# Recognition of bacterial Cas2 by a nanobody

The target is the bacterial CRISPR-associated protein Cas2: MAVYCISYDLKSDEYKNLIEAIKAYGLWWHQSESTWFIETTQTAKQILENLKVFLKSGDKLIIIQVKQHWCALGHTEKEYDWMKSRKF

The starting binder is a nanobody of 125 residues: EVQLVESGGGVVQPGGSLRLSCAASGFTFSRYALYWYRQAAGIERELIAAISRRGVTLYVDSVKGRFTISRDNSENTMYLQMNSLRAEDTGLYYCARAEHSGDDDDDYTVGLLSWGQGTLVTVSS

Structure prediction before any mutation:
């Protein structure tokens, strides 16, 4: 298992198909407007190949594997518990 | 009460096919994304396929082209058609439902899953 941060910047406001594809991973955290975390057995390259079909010219997407040493501020207990429960 | 009941598992030879079913009750089936996970002995559950409430599908690379996820909202049932089965496909297959319904683009929250009991698939060597 691995945990990834997904961040995007879309030229249009047409987010729906990309968001559905991210949610298809099942275990996710929508941390901020364009920032998500997921837990999956896939590699960053595999995640990119799955998501890139929903991007248009000029859109930006990055996928970064994260480690267990994290801290955060301003979130709910449910969000912190989600992140604490991940297998890195 | 939410129930997910898998069926259709069994023993098959390599190259064979099985069709798994997940019968759902206790919720508005059409409002939820659904998932197939599998667990081989000594390994954590892994996502293998997902289908959104609108029918958008995702597959992991190891099953692409061999497995097909589908849903029938009129029957409250999700399916997994498994073709060209391999020894590494052996495991316990779980149906899962997203705990949140709908599209919550502006809602900063988390996705968790509710699980069925599993159905065993054995690909004989």
């Amino acid at each position: 298992m691995a945990v990834y941060c997904i961040s995007y910047d879309l030229k249009s406001d047409e987010y729906k198909n990309l968001i559905e594809a991210i949610k298809a991973y099942g275990l996710w955290w929508h941390q901020s407007e364009s920032t998500w975390f997921i837990e999956t057995t896939q590699t960053a390259k595999q995640i990119l190949e799955n998501l890139k079909v929903f991007l248009k010219s000029g859109d930006k997407l990055i996928i970064i594997q994260v480690k267990q040493h994290w801290c955060a501020l301003g979130h709910t207990e449910k969000e912190y518990d989600w992140m604490k429960s991940r297998k890195f | 009460e939410v129930q997910l009941v898998e069926s259709g598992g069994g023993v098959v030879q390599p190259g064979g096919s099985l069709r798994l079913s997940c019968a759902a009750s206790g919720f508005t089936f059409s409002r939820y994304a659904l998932y197939w996970y599998r667990q081989a002995a000594g390994i954590e559950r892994e996502l293998i396929a997902a289908i959104s409430r609108r029918g958008v599908t995702l597959y992991v690379d190891s099953v692409k082209g061999r497995f097909t996820i589908s849903r029938d909202n009129s029957e409250n049932t999700m399916y997994l058609q498994m073709n060209s089965l391999r020894a590494e496909d052996t495991g316990l297959y779980y149906c899962a439902r997203a705990e949140h319904s709908g599209d919550d683009d502006d809602d900063y929250t988390v996705g968790l899953l509710s699980w069925g009991q599993g159905t065993l698939v054995t690909v004989s060597s």

The site includes a target helix carrying E20, K23, A24 and Y25, a strand running from L27 to S32, and a helical patch bearing K78, E79 and W82. The binder's CDR1 and CDR2 loops and nearby framework face the helix, while CDR3 follows the strand and reaches the patch. Numbering is sequential along each chain and follows no antibody scheme.

All structures are predicted, and every effect comes from comparing modelled interfaces, with nothing measured. Each design makes one change to the parent sequence, meaning the best design so far.

## The CDR3 and CDR2 loops

Binder V110 nestles among target W29, K78, E79 and W82. Where V110→H is made, predicted affinity falls steeply. No reliable bound arrangement emerges, perhaps because this recess cannot accept a larger, polar ring.

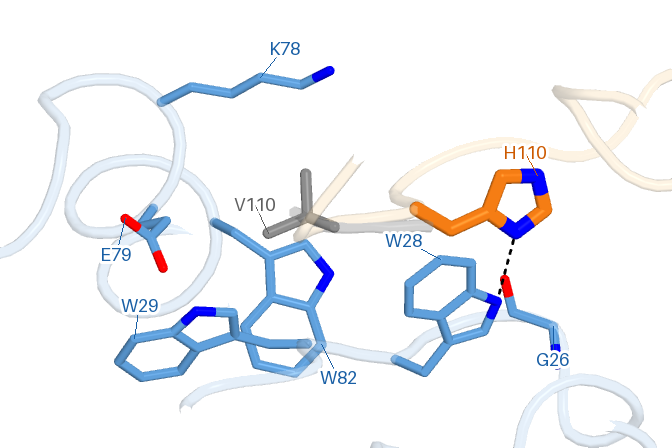
V110→H near target W29, K78, E79 and W82, with the old side chain gray, the new one orange and target residues blue. Only one of the repeated predictions is pictured each time, with dashes for its possible hydrogen bonds; only those that persist from model to model count as bonds in the text.

G102→D alters a CDR3 glycine that only grazes target K23. The change appears inconsequential for predicted binding. The aspartate lies near the like charge of target E20, apparently at little cost.

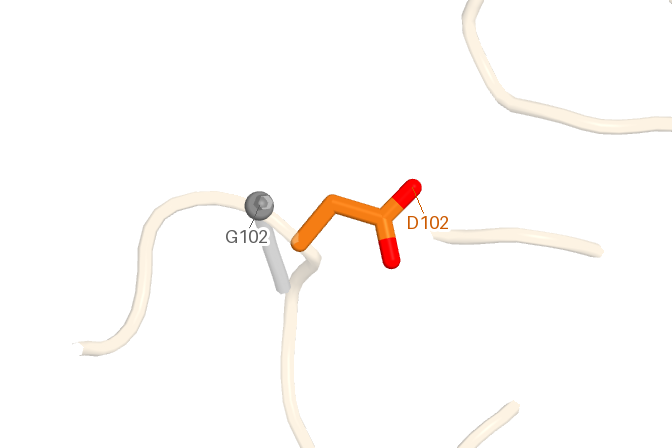
G102→D, with no target residue close enough to be drawn.

In CDR2, V56 just brushes target E20. After V56→F, the binder is predicted to hold the target more tightly than the parent sequence does. The ring rests against target E20, A21, A24 and F54, probably burying surface that valine cannot reach. F56 is carried forward.

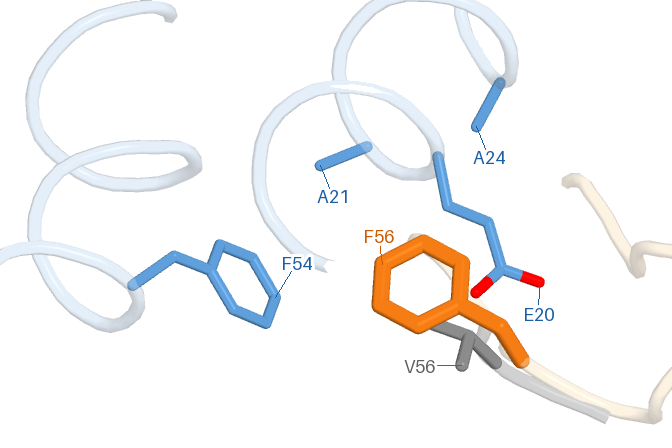
V56→F with target E20, A21, A24 and F54.

D104→E lengthens a CDR3 side chain that has no lasting contact with the target. It leaves the modelled hold as it was. Glutamate finds no partner either.

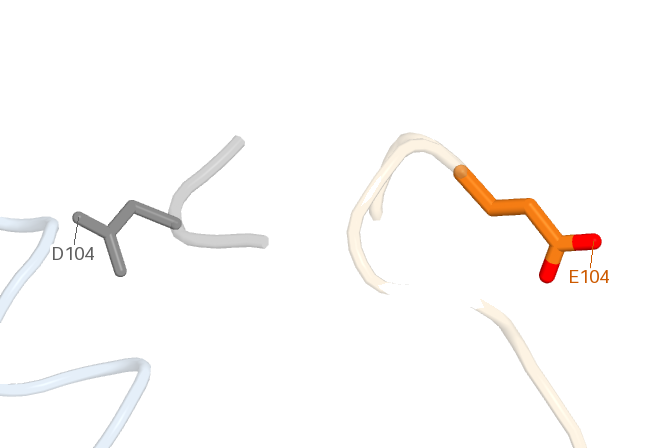
D104→E, with the old binder laid onto the new pose and no target residue within drawing range.

R54→A truncates a CDR2 arginine that lies near the like-charged target K16. With this change in place, the binder is expected to bind worse. Alanine makes no steady contact, and binder S52 loses its hydrogen bond and packing with target E20. The larger side chain may help position its neighbours.

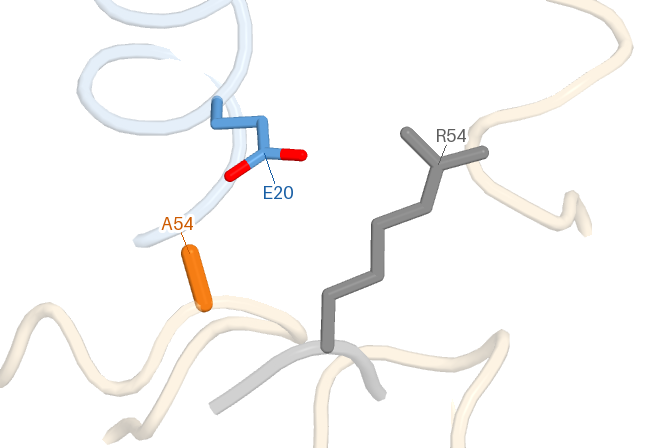
R54→A with target E20.

## CDR3 along the target strand

Binder D107 has no persistent partner on the target. The D107→E variant is predicted to bind about as well as the parent sequence. A backbone hydrogen bond to target H30 appears, without evident benefit, and the parent sequence keeps D107.

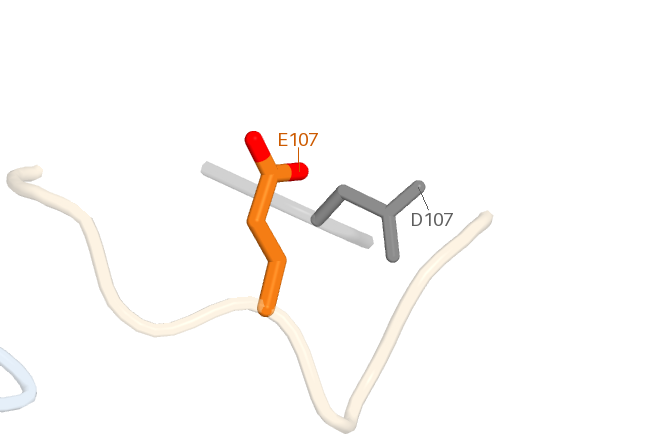
D107→E, with no target residue near enough to show.

Binder T109 pairs backbone to backbone with target H30. Where T109→S is made, computed affinity is preserved. Serine keeps that hydrogen bond, suggesting that threonine's methyl group is dispensable.

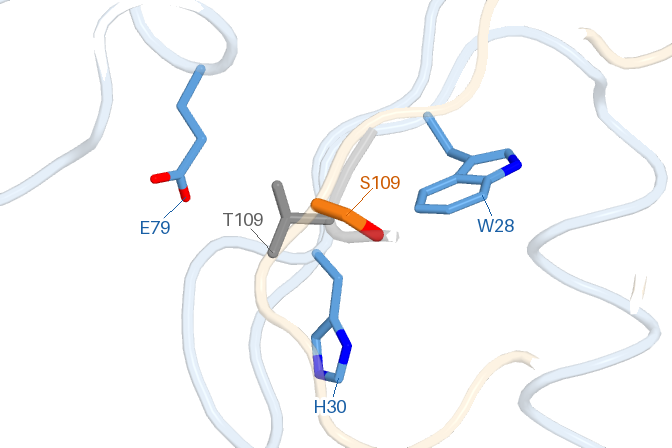
T109→S with target W28, H30 and E79.

L112→K replaces a binder leucine that leans on target W82. The change appears detrimental to predicted binding. Lysine finds no stable contact, so the likely cost is the lost nonpolar packing against the indole ring.

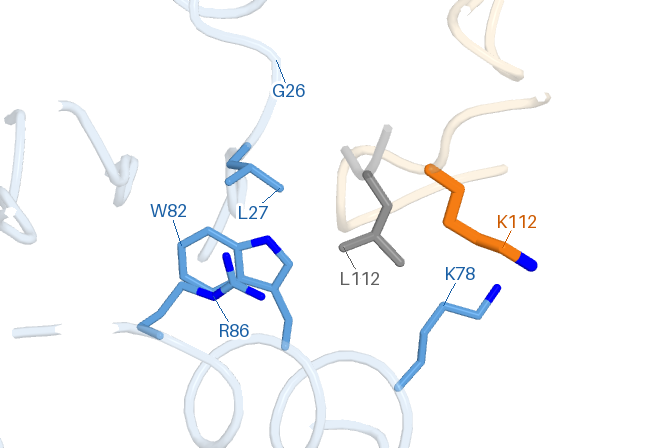
L112→K with target G26, L27, K78, W82 and R86.

The backbone of binder G111 hydrogen-bonds to target W82 and to the backbone of target W28. After G111→W, the binder is expected to hold on far more loosely than the parent sequence does. The complex cannot be placed with confidence. A backbone lying this close to the target probably leaves no room for a large side chain.

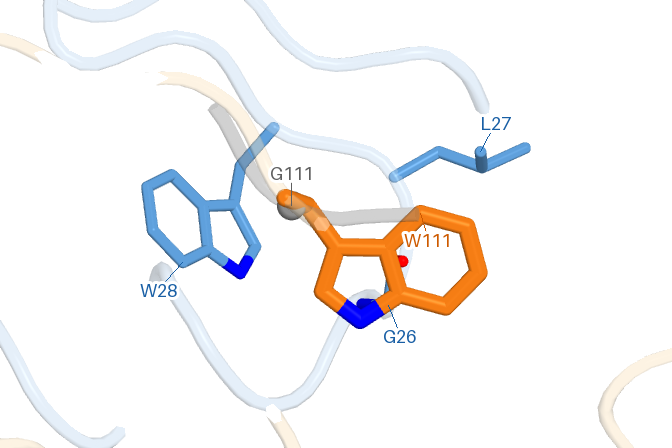
G111→W with target G26, L27 and W28.

Binder H100 forms a hydrogen bond with target K78. H100→Y leaves the predicted hold unchanged. Tyrosine makes no lasting contact, which suggests that the bond adds little, as is common for polar contacts that compete with water.

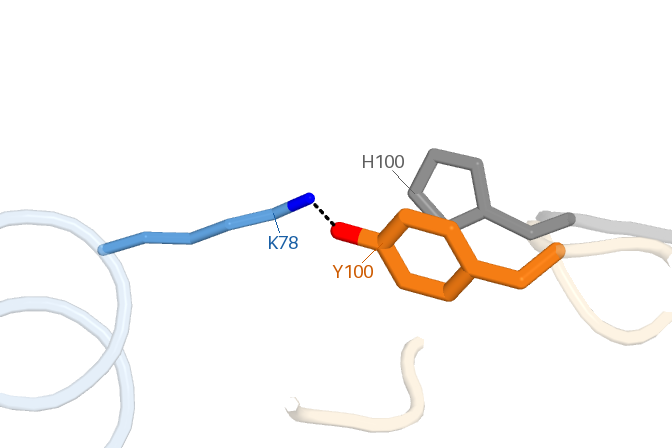
H100→Y with target K78.

Binder D106 has no regular contact with the target in this parent sequence. With D106→Y in place, modelled binding is much the same. Binder H100 now touches target W28, but the tyrosine itself remains unengaged.

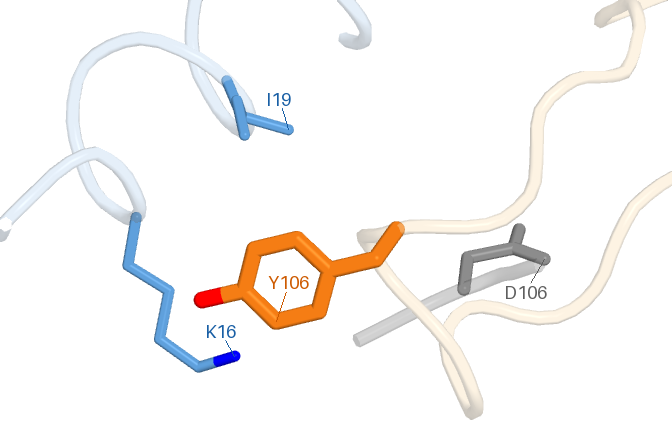
D106→Y with target K16 and I19, the old binder laid onto the new pose.

G111→Y puts a phenol ring on the binder position whose backbone bonds to target W28 and W82. This variant is predicted to bind far less avidly than the parent sequence. As with tryptophan, no trustworthy pose results, and crowding is the likely cause.

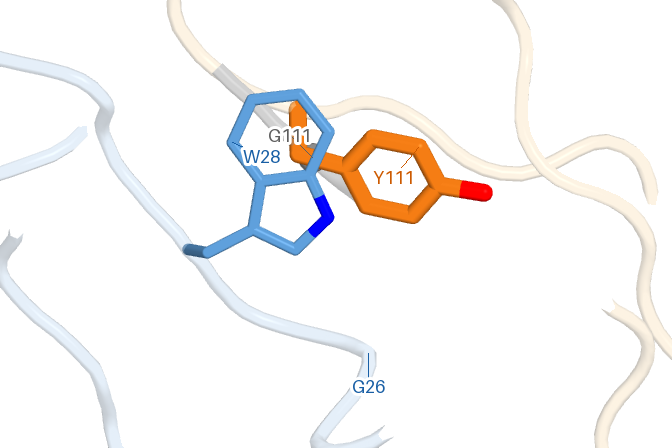
G111→Y with target G26 and W28.

## CDR1 and CDR2 over the target helix

In CDR1, A33 makes no sustained contact with the target. Where A33→F is made, predicted affinity climbs. The ring reaches target E20, K23 and A24, where it probably covers the alanine and the hydrocarbon stems of the charged residues. F33 joins F56 in the parent sequence.

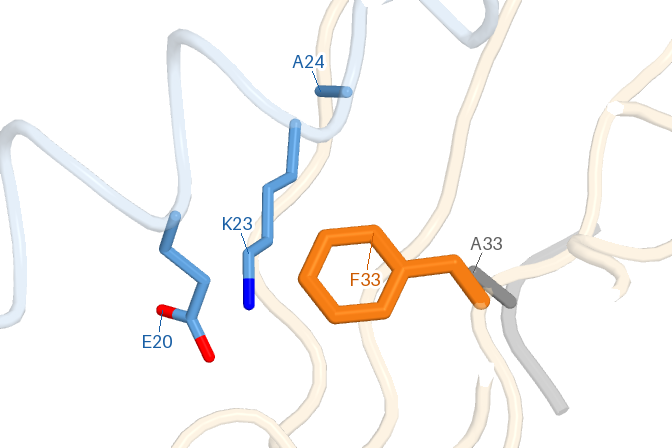
A33→F with target E20, K23 and A24.

Binder R54 now forms a salt bridge with target E20 while lying against the positive target K16. R54→H appears to have little effect on computed binding. Histidine only skims E20, and binder S52 loses its packing there. Relief of repulsion may offset the lost salt bridge, and histidine may retain enough bulk to support the loop where alanine does not.

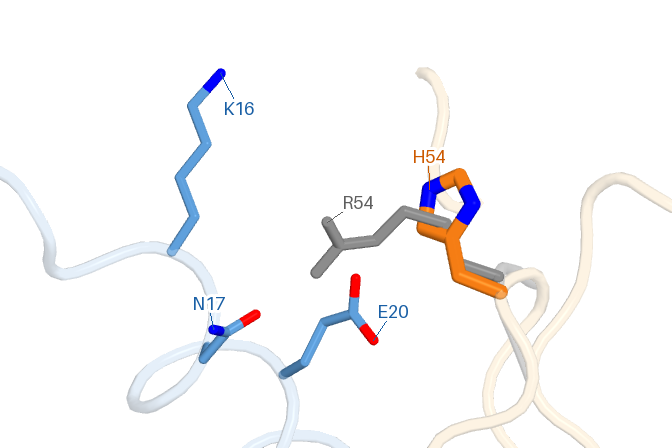
R54→H with target K16, N17 and E20.

## The strand and its flanking helices

D107→L replaces a CDR3 aspartate that, in this parent sequence, lightly touches target H30. After the change, the binder is predicted to hold the target far more tightly. Leucine settles against target H30, S32 and E33, while binder D106 gains packing with target K23 and W28 and a salt bridge to K23. Since glutamate at 107 makes no difference, nonpolar character probably helps seat this stretch of loop. L107 is carried forward.

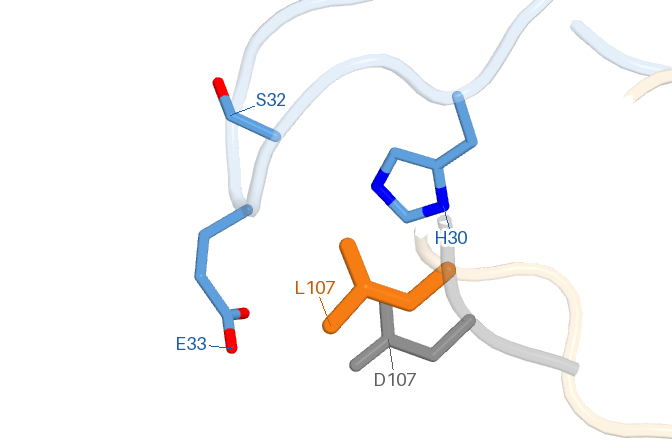
D107→L with target H30, S32 and E33.

Binder T109 rests on target W28 and pairs with the backbone of target H30. T109→V leaves the modelled hold much looser than that of the parent sequence. Valine keeps the backbone bond and touches target E79, but binder F56, H100 and D106 lose their packing with target E20, W28 and K23, respectively. Valine resembles threonine in shape but lacks the hydroxyl that the tolerated serine retains. That group may therefore help organize the loop, although the contacts reveal no target partner for it.

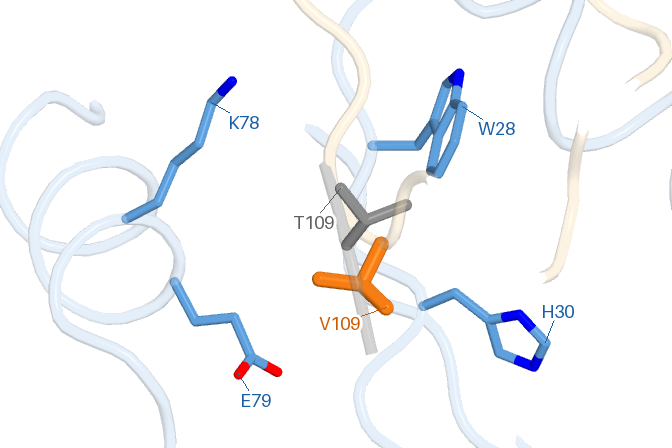
T109→V with target W28, H30, K78 and E79.

Binder F56 covers target E20, A21, A24 and F54. With F56→N in place, the binder is expected to bind worse. Asparagine hydrogen-bonds to E20, and binder D106 gains contact with target H30, but binder S52 and L107 lose packing with target E20 and E33, respectively. A polar bond seems a poor exchange for the ring's broad coverage.

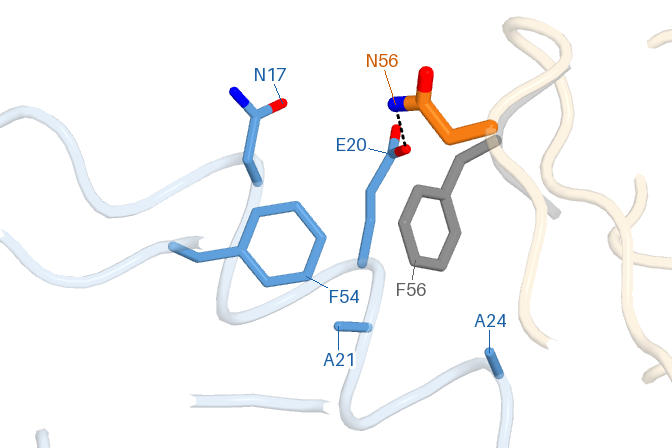
F56→N with target N17, E20, A21, A24 and F54.

V110→A shortens the binder side chain lodged among target W29, K78, E79 and W82. The variant is predicted to bind less avidly than the parent sequence. Alanine still meets the tryptophans but no longer reaches K78 or E79. Together with the histidine result, this suggests a recess suited to a nonpolar group of about valine's size.

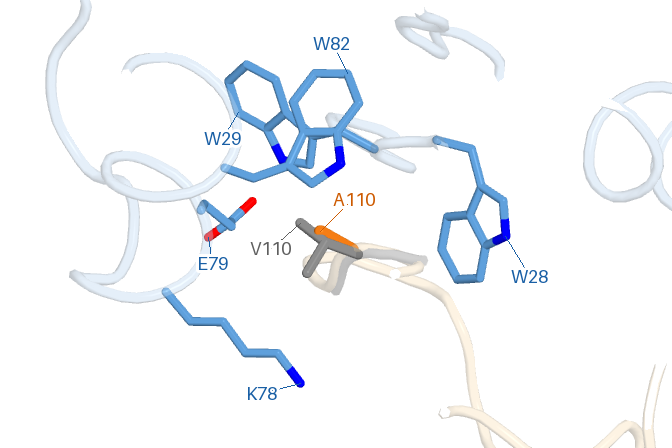
V110→A with target W28, W29, K78, E79 and W82.

G111→K introduces a flexible, charged side chain where the binder backbone bonds to target W28 and W82. Where this change is made, computed affinity drops sharply. No dependable complex is obtained. Lysine fares like the aromatic residues, so the position probably requires glycine's small size or its backbone freedom.

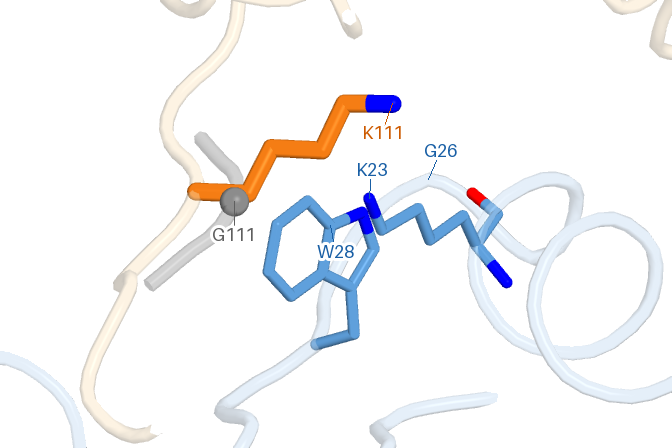
G111→K with target K23, G26 and W28.

## The interface as a whole

The highest-ranked design combines A33→F, V56→F and D107→L, and is predicted to bind far better than the starting nanobody, through a confidently modelled interface.

Its sequence is: EVQLVESGGGVVQPGGSLRLSCAASGFTFSRYFLYWYRQAAGIERELIAAISRRGFTLYVDSVKGRFTISRDNSENTMYLQMNSLRAEDTGLYYCARAEHSGDDDDLYTVGLLSWGQGTLVTVSS

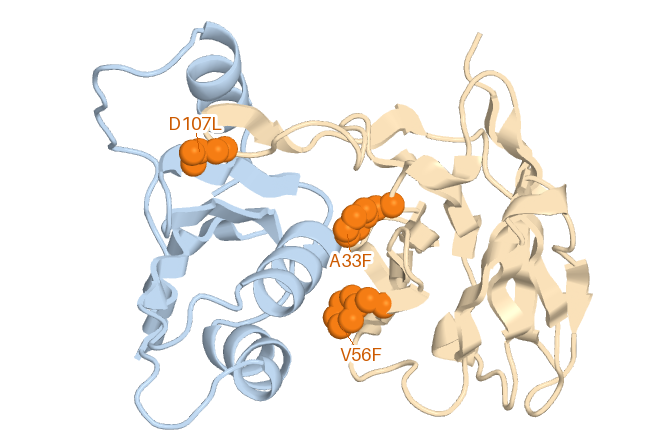
The whole final complex, with the target pale blue, the binder pale orange and the changed side chains F33, F56 and L107 as orange spheres.

Along the target strand, the predictions favor a closely fitted CDR3 whose backbone pairs with target W28 and H30. On the binder, this calls for leucine at 107, a small hydroxyl-bearing residue at 109, valine at 110, glycine at 111 and a nonpolar side chain at 112 against target W82. Over the target helix, they favor aromatic rings at binder positions 33 and 56, with arginine or histidine at 54.

Binder positions 100, 102, 104 and 106 tolerate the changes tried, although the change at 106 precedes L107 and the accompanying salt bridge to target K23. The predictions argue against bulk at binder position 111, histidine or alanine at 110, loss of the hydroxyl at 109, truncation at 54, and polar replacements for the nonpolar contacts at 56 and 112.